# Shaping a nanobody interface with a DUF2795 domain-containing protein

The target is a DUF2795 domain-containing protein: MPEVKLSRIEAVFADLEYPVTTDQAAAELEDTTLLLADGERNLGALIERSGSDRFESAADLKSELHNVLPREAVGEPYQSEGEG

The starting nanobody, numbered sequentially like the target, is: EVQLVESGGGVVQPGGSLRLSCAASGFKIIRRRMYWYRQAAGIERELIASINSKGSTKYVDSVKGRFTISRDNSENTMYLQMNSLRAEDTGLYYCAKLAAGGAYYYGRPLLDSLVWGQGTLVTVSS

The predicted pose of the binder on its target:
């Protein structure tokens, strides 16, 4: 299974053909493991969390990935607003 | 909502065959990796077979050559054809899909990250 860090995700998304539906992106990336601060996630399964029907570019998909990631998974202060 | 419903279990003699079904709703079964697990009494659920969205299959050694996964897009259903059944194949059989955002452990889904069906009972006895 290919494993990638979040910092390399745009190169992974650049290999898809756009526009791509959420279902197709999830299927294309079903074997890709995203390495995060809290462990491993299936990249295809993360994309399944999106409410969008389709993505027009790698940048669009990258933005949506950040919308669906759990805050603790990214291990960074500016996405961790605390419990309040 | 993702739902899975297994069926096709029953009582069969050693050497016999059964075909299990896994009807899916809430997603397209051919567009996701799917798993078959089984659980014998007193044992944790064990992965026995998987099929990815491209149709590539993987089986554990104890079932390889005897069990075959297939899928039917028009019925949104996955199948497990079980041939040459043995007493040790007795157990509750589950299909499963990784939940959206599901976590892995050493490249395998965490069991708590899987969506499960209710299971279908297979009993192999003479």
């Amino acid at each position: 299974m290919p494993e990638v860090k979040l910092s390399r995700i745009e190169a992974v998304f650049a290999d898809l053909e756009y526009p791509v539906t959420t279902d197709q992106a999830a299927a294309e990336l079903e074997d890709t493991t995203l390495l995060l601060a809290d462990g491993e996630r299936n990249l295809g399964a993360l994309i399944e969390r999106s409410g969008s029907d389709r993505f027009e570019s790698a940048a669009d998909l990258k933005s949506e990935l950040h919308n669906v990631l759990p805050r603790e998974a990214v291990g960074e202060p500016y996405q961790s607003e605390g419990e309040g | 909502e993702v739902q899975l419903v297994e069926s096709g279990g029953g009582v069969v003699q050693p050497g016999g065959s059964l075909r299990l079904s896994c009807a899916a709703s809430g997603f397209k079964i051919i567009r996701r990796r799917m798993y078959w697990y089984r659980q014998a009494a007193g044992i944790e659920r064990e992965l026995i077979a998987s099929i990815n969205s491209k149709g590539s299959t993987k089986y554990v050694d104890s079932v390889k050559g005897r069990f075959t996964i297939s899928r039917d897009n028009s019925e949104n259903t996955m199948y497990l054809q079980m041939n040459s059944l043995r007493a040790e194949d007795t157990g509750l059989y589950y299909c499963a899909k990784l939940a959206a955002g599901g976590a892995y452990y050493y490249g395998r889904p965490l069991l708590d990250s899987l969506v499960w069906g209710q299971g279908t009972l297979v009993t192999v006895s003479s």

All structures and binding changes here come from computation, and none has been checked by experiment.

## CDR3 and CDR1 against the target's helices

The first mutant changes nanobody Ala100 to Leu and Gly102 to Tyr, both in CDR3, and gives a large predicted loss of binding. Ala100 rests against target Glu48 and Arg49, while Gly102 grazes target Arg41, Asn42 and Ala45. Added bulk may crowd the loop, but the mutant cannot be placed reliably, and the starting design remains the parent sequence.

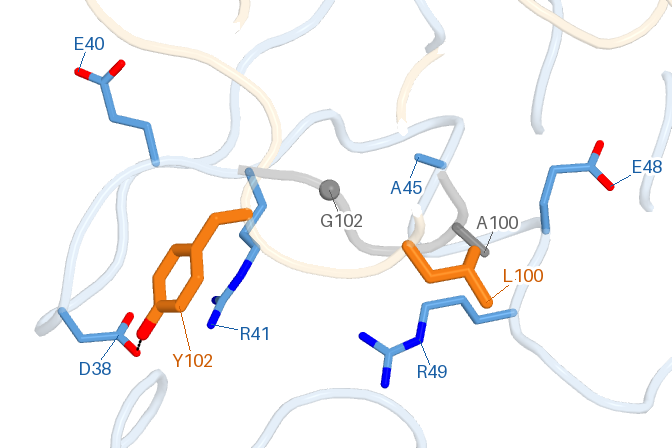
Gly102 to Tyr and Ala100 to Leu, with old side chains in gray, new ones in orange and target residues, including Arg41, Ala45, Glu48 and Arg49, in blue. Here and below, any dashes link polar atoms that lie close in one sampled model; the text counts only contacts that most of the models share.

Arg32 to Lys in CDR1, with Tyr105 to His in CDR3, brings a predicted loss. Arg32 forms salt bridges to target Asp23 and Glu48, whereas Tyr105 only brushes target Glu40. The new contacts are uncertain. Lysine keeps the charge but may not span two carboxylates as arginine's broad guanidinium group can.

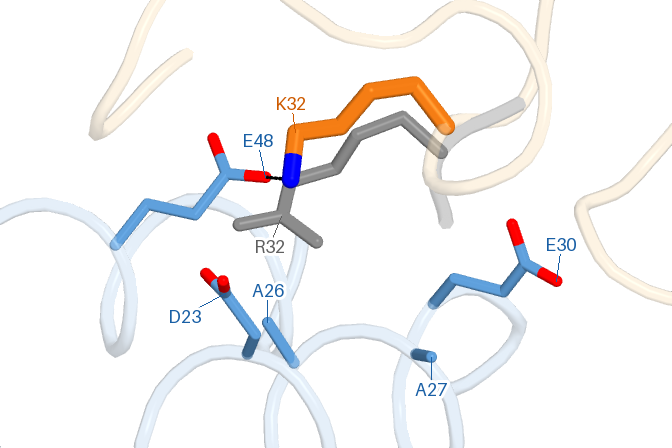
Arg32 to Lys beside target Asp23, Glu30 and Glu48.

Changing Arg31 to Tyr in CDR1 and Asn52 to Ser in CDR2 yields a large predicted gain. Arg31 lies against target Asp23 and hydrogen-bonds to target Gln24. Tyrosine gives up that bond and covers target Asp23 and Ala27, and nanobody Ser53 now meets that alanine too. Position 52 stays peripheral, its light contact with target Glu30 and Asp31 shrinking to Glu30 alone. A ring plausibly suits the exposed alanine methyl group, though either substitution could contribute. This mutant becomes the parent sequence.

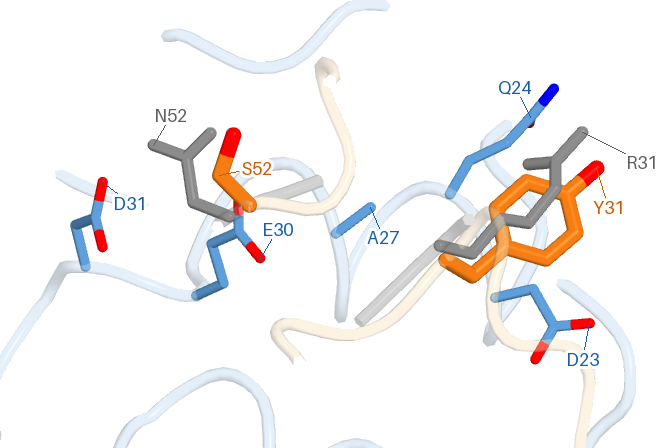
Arg31 to Tyr and Asn52 to Ser with target Asp23, Gln24, Ala27, Glu30 and Asp31.

Ala100 to Glu with Gly101 to Phe produces a large predicted loss. In the parent sequence, Ala100 touches target Glu48 and Arg49, and Gly101 shares a backbone hydrogen bond with target Ala45. So close an approach may leave no room for a phenyl ring, but no dependable structure of the mutant is available to confirm this.

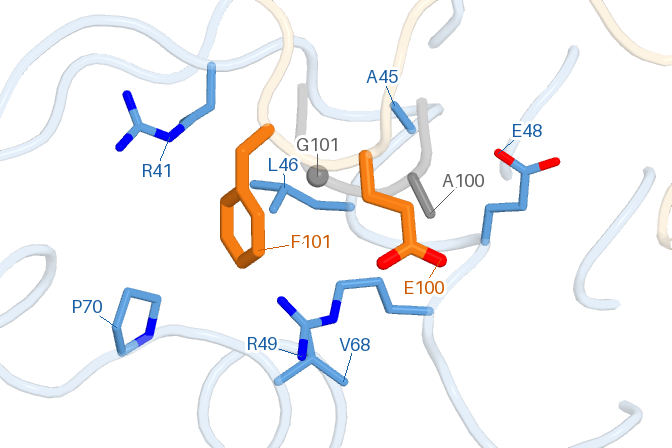
Gly101 to Phe and Ala100 to Glu near target Arg41, Ala45, Glu48 and Arg49.

For Ala100 to Pro and Tyr106 to Arg, the result is a predicted gain. Proline keeps alanine's contacts with target Glu48 and Arg49, and residue 106 still only skims target Glu40, so contacts do not explain the change. Proline might stiffen CDR3, and arginine might complement the acidic target. Both enter the parent sequence.

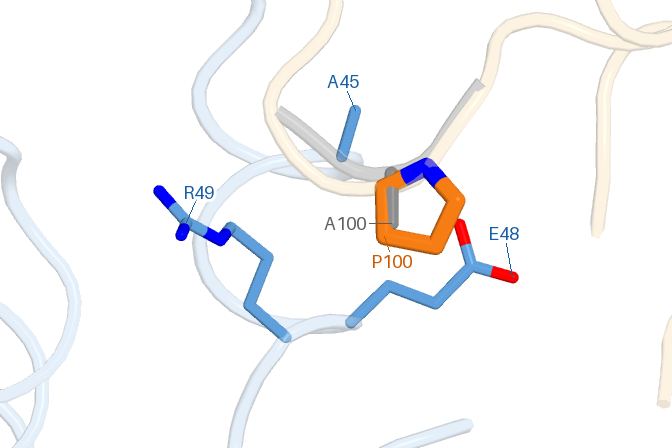
Ala100 to Pro against target Ala45, Glu48 and Arg49.

## The salt bridges

Arg32 to His, paired with Ser52 to Pro, leads to a predicted loss. Histidine still leans on target Glu48 but forms neither of arginine's salt bridges, probably because it is shorter and mostly uncharged. Proline, like serine, hardly reaches target Glu30. A new salt bridge from nanobody Lys54 to target Glu28 does not make up the difference.

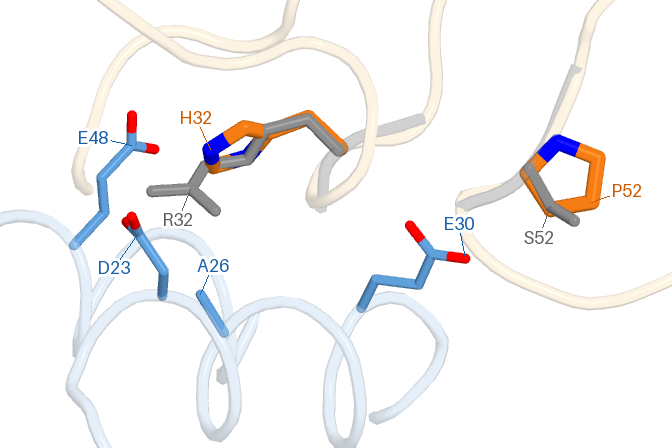
Arg32 to His and Ser52 to Pro with target Asp23, Glu30 and Glu48.

With Arg33 to Met in CDR1 and Lys97 to Ile in CDR3, the predicted loss is large. Arg33 pairs with target Asp31 and hydrogen-bonds through its backbone to target Glu30, while Lys97 pairs with target Glu48. The mutant's placement is unresolved, but neither hydrophobic replacement can form a salt bridge, suggesting that at least one of these charges matters.

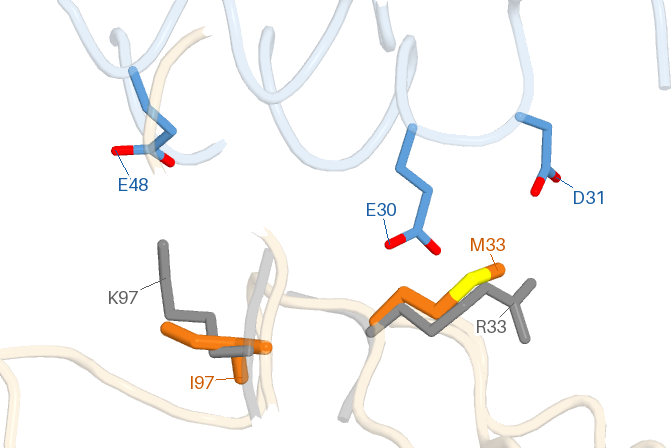
Arg33 to Met and Lys97 to Ile facing target Glu30, Asp31 and Glu48.

## CDR3 along the target's strand, and the patch at target Ala27

Ser52 to Tyr and Gly102 to Arg together cause a large predicted loss. Ser52 sits at the fringe of target Glu30, and Gly102 in the current parent sequence makes a backbone hydrogen bond with target Asn42, in a strand. Either larger side chain could obstruct the fit, although the new arrangement is too uncertain to read.

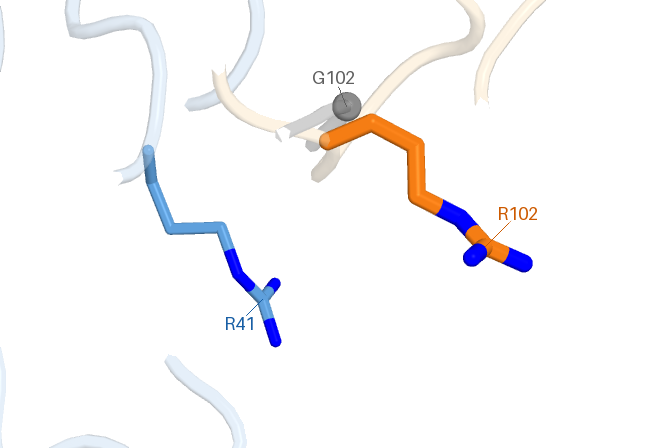
Gly102 to Arg near target Arg41, with the mutant overlaid on the pose of the parent sequence.

Substituting Gly102 to Glu and Tyr104 to Leu gives a predicted loss. Glu102 loses the backbone bond to target Asn42. Leu104 keeps tyrosine's backbone bond to target Glu40 and spreads its packing from target Asn42 to Glu40 and Arg41, while the backbone of nanobody Arg106 gains a bond to target Glu40. Position 102 therefore looks the likelier cause.

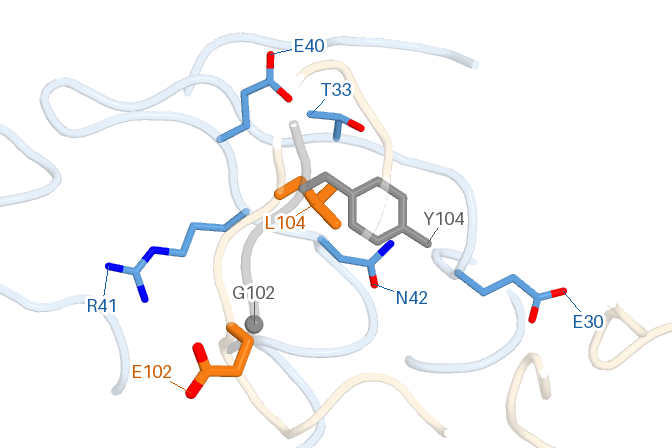
Tyr104 to Leu and Gly102 to Glu along target Glu40, Arg41 and Asn42.

The mutant carrying Tyr31 to Asn and Gly102 to Leu shows a large predicted loss. It removes the ring covering target Asp23 and Ala27 and adds a branched side chain where CDR3 bonds to target Asn42. Both could hurt, and no trustworthy model of the complex helps to separate them.

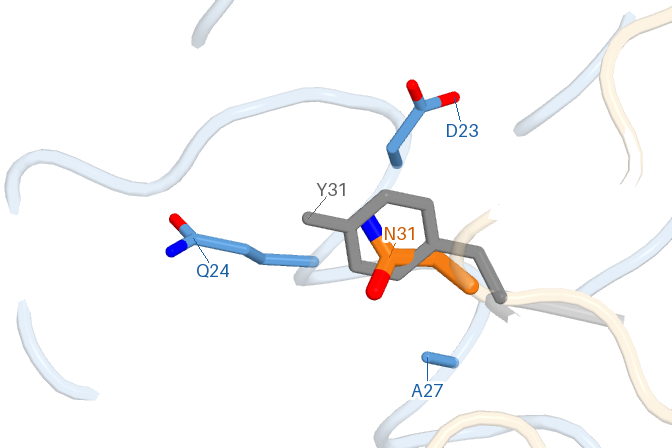
Tyr31 to Asn beside target Asp23, Gln24 and Ala27.

Tyr31 to Phe, combined with Pro109 to Asn in CDR3, results in a large predicted loss. Phenylalanine preserves the packing on target Asp23 and Ala27, and neither residue at 109 has a lasting target contact. However, nanobody Gly101 loses its backbone hydrogen bond to target Arg41, hinting that Pro109 helps hold the loop in shape.

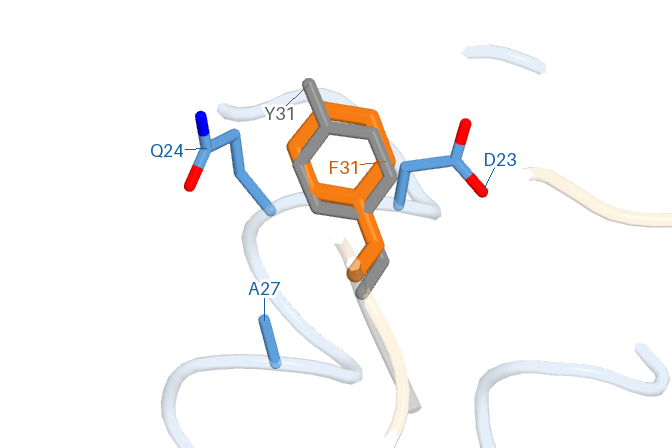
Tyr31 to Phe with target Asp23, Gln24 and Ala27.

Pro100 to Glu and Tyr104 to Ile leave predicted binding about the same, so the parent sequence stays. Glutamate lies against target Glu48 and Arg49 as proline does. Isoleucine retains the backbone bond to target Glu40 and touches target Thr33 and Glu40 through Asn42, and the backbone of nanobody Arg106 bonds to target Glu40. Tolerance of Glu100 here points toward Phe101 as the problem in the earlier pairing.

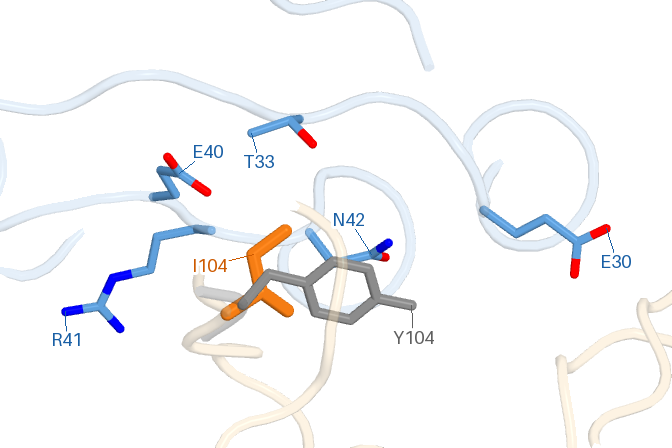
Tyr104 to Ile near target Thr33, Glu40, Arg41 and Asn42.

Changing Pro100 to Trp and Tyr104 to Thr makes no clear predicted difference, and neither is kept. Tryptophan adds packing on target Leu46 and Val68 and a hydrogen bond to that leucine's backbone. Threonine gives up packing on target Asn42 but bonds to target Glu40 through both backbone and side chain. Nanobody Lys54 and Arg106 also engage target Glu28 and Glu40, respectively. Extra contacts need not mean stronger predicted binding.

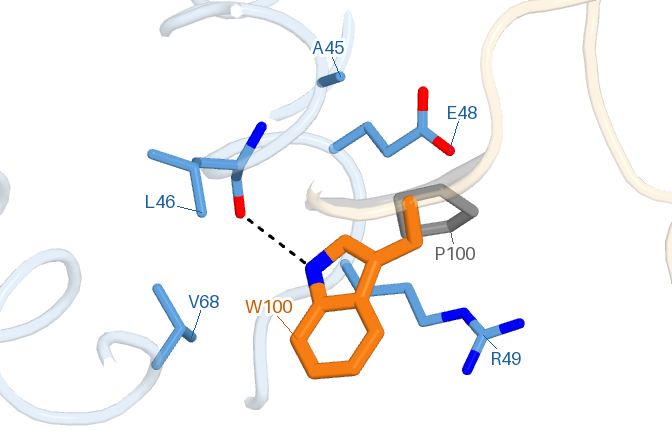
Pro100 to Trp among target Leu46, Glu48, Arg49 and Val68.

Thr57 to Ile in CDR2 with Gly102 to Ala delivers a predicted gain, and both join the parent sequence. Alanine preserves the backbone bond to target Asn42, and nanobody Lys54 gains a salt bridge to target Glu28. A methyl group may fit and steady the loop where larger groups do not. Residue 57 has no persistent target contact before or after, but could contribute indirectly.

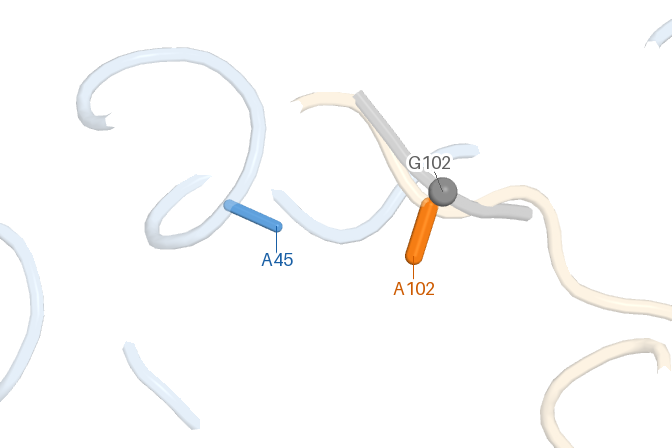
Gly102 to Ala next to target Ala45.

## CDR1 and the flanks of CDR3

After Tyr31 to Phe and Tyr105 to Val, predicted binding is essentially unchanged, and the parent sequence stands. The ring still covers target Asp23 and Ala27, and residue 105 remains at the edge of target Glu40. Nanobody Lys54 trades its salt bridge for a hydrogen bond to the backbone of target Ala27. The Tyr31 hydroxyl seems dispensable, which implicates Asn109 in the earlier Phe31 mutant.

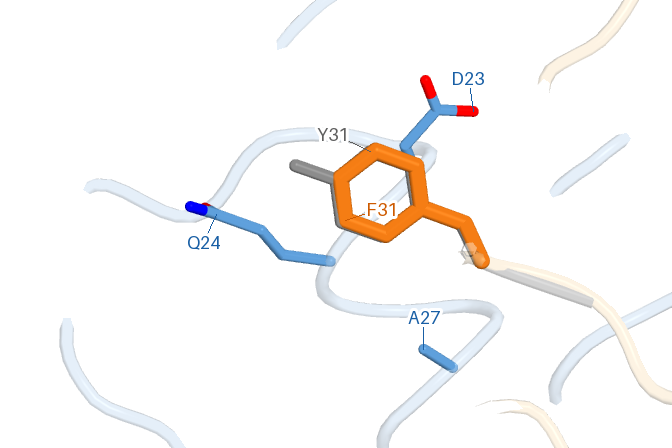
Tyr31 to Phe facing target Asp23, Gln24 and Ala27.

Arg32 to Asn and, in CDR3, Leu98 to Gln incur a large predicted loss. Short, neutral asparagine drops both salt bridges and only grazes target Glu30 and Glu48. Glutamine keeps leucine's packing on target Asn42 and Ala45 and adds a hydrogen bond to the former, so position 32 is the stronger suspect. Nanobody Ser53 also leaves target Ala27, and Lys54 shifts from target Glu28 to target Glu30 and the Ala27 backbone.

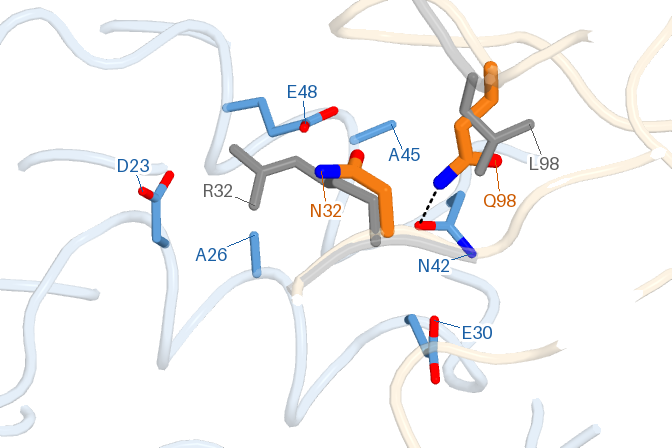
Leu98 to Gln and Arg32 to Asn with target Asp23, Glu30, Asn42, Ala45 and Glu48.

Pairing Tyr31 to Gln with Asp112 to Tyr in CDR3 gives a large predicted loss. Glutamine scarcely meets target Asp23 and Ala27, and nanobody Ser53 and Lys54 lose their contacts with target Ala27 and Glu28. The ring may thus help seat CDR2 as well. Residue 112 has no stable target contact in either form, though it could influence loop shape.

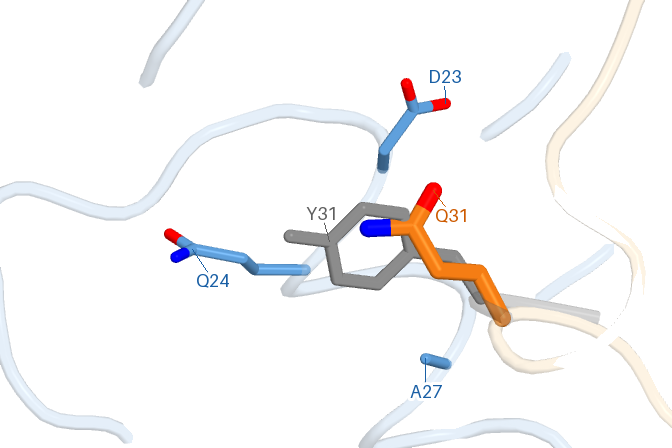
Tyr31 to Gln beside target Asp23, Gln24 and Ala27.

## The whole interface

The best design combines Arg31 to Tyr, Asn52 to Ser, Thr57 to Ile, Ala100 to Pro, Gly102 to Ala and Tyr106 to Arg. It shows a large predicted gain over the start, and its interface is modelled with confidence.

Its sequence is: EVQLVESGGGVVQPGGSLRLSCAASGFKIIYRRMYWYRQAAGIERELIASISSKGSIKYVDSVKGRFTISRDNSENTMYLQMNSLRAEDTGLYYCAKLAPGAAYYRGRPLLDSLVWGQGTLVTVSS

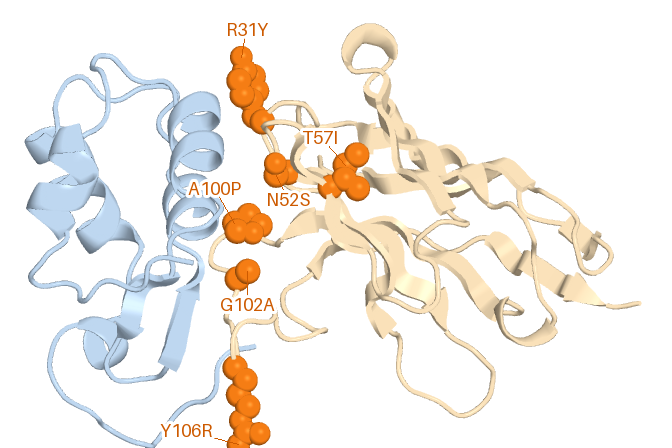
The final complex, with the target in pale blue, the nanobody in pale orange and side chains that differ from the start as orange spheres.

Because substitutions come in pairs, preferences at single positions are inferences. The predictions favor positive side chains facing the target's acids: Arg32 between target Asp23 and Glu48, Arg33 at target Asp31, and Lys97 at target Glu48. They also favor an aromatic ring at nanobody position 31 over target Ala27, with Ser53 bonded to target Glu30 nearby.

In CDR3, the favored design rests Leu98 on target Asn42 and Ala45 and keeps Gly101 and a small residue, alanine or glycine, at 102, allowing backbone hydrogen bonds to the target. Positions 100 and 104 accept varied side chains, with the backbone bond from 104 to target Glu40 preserved. The predictions argue against bulk at 101 or 102, amide side chains at 31, any tested replacement of Arg32, and removing Pro109, even though it has no steady contact with the target.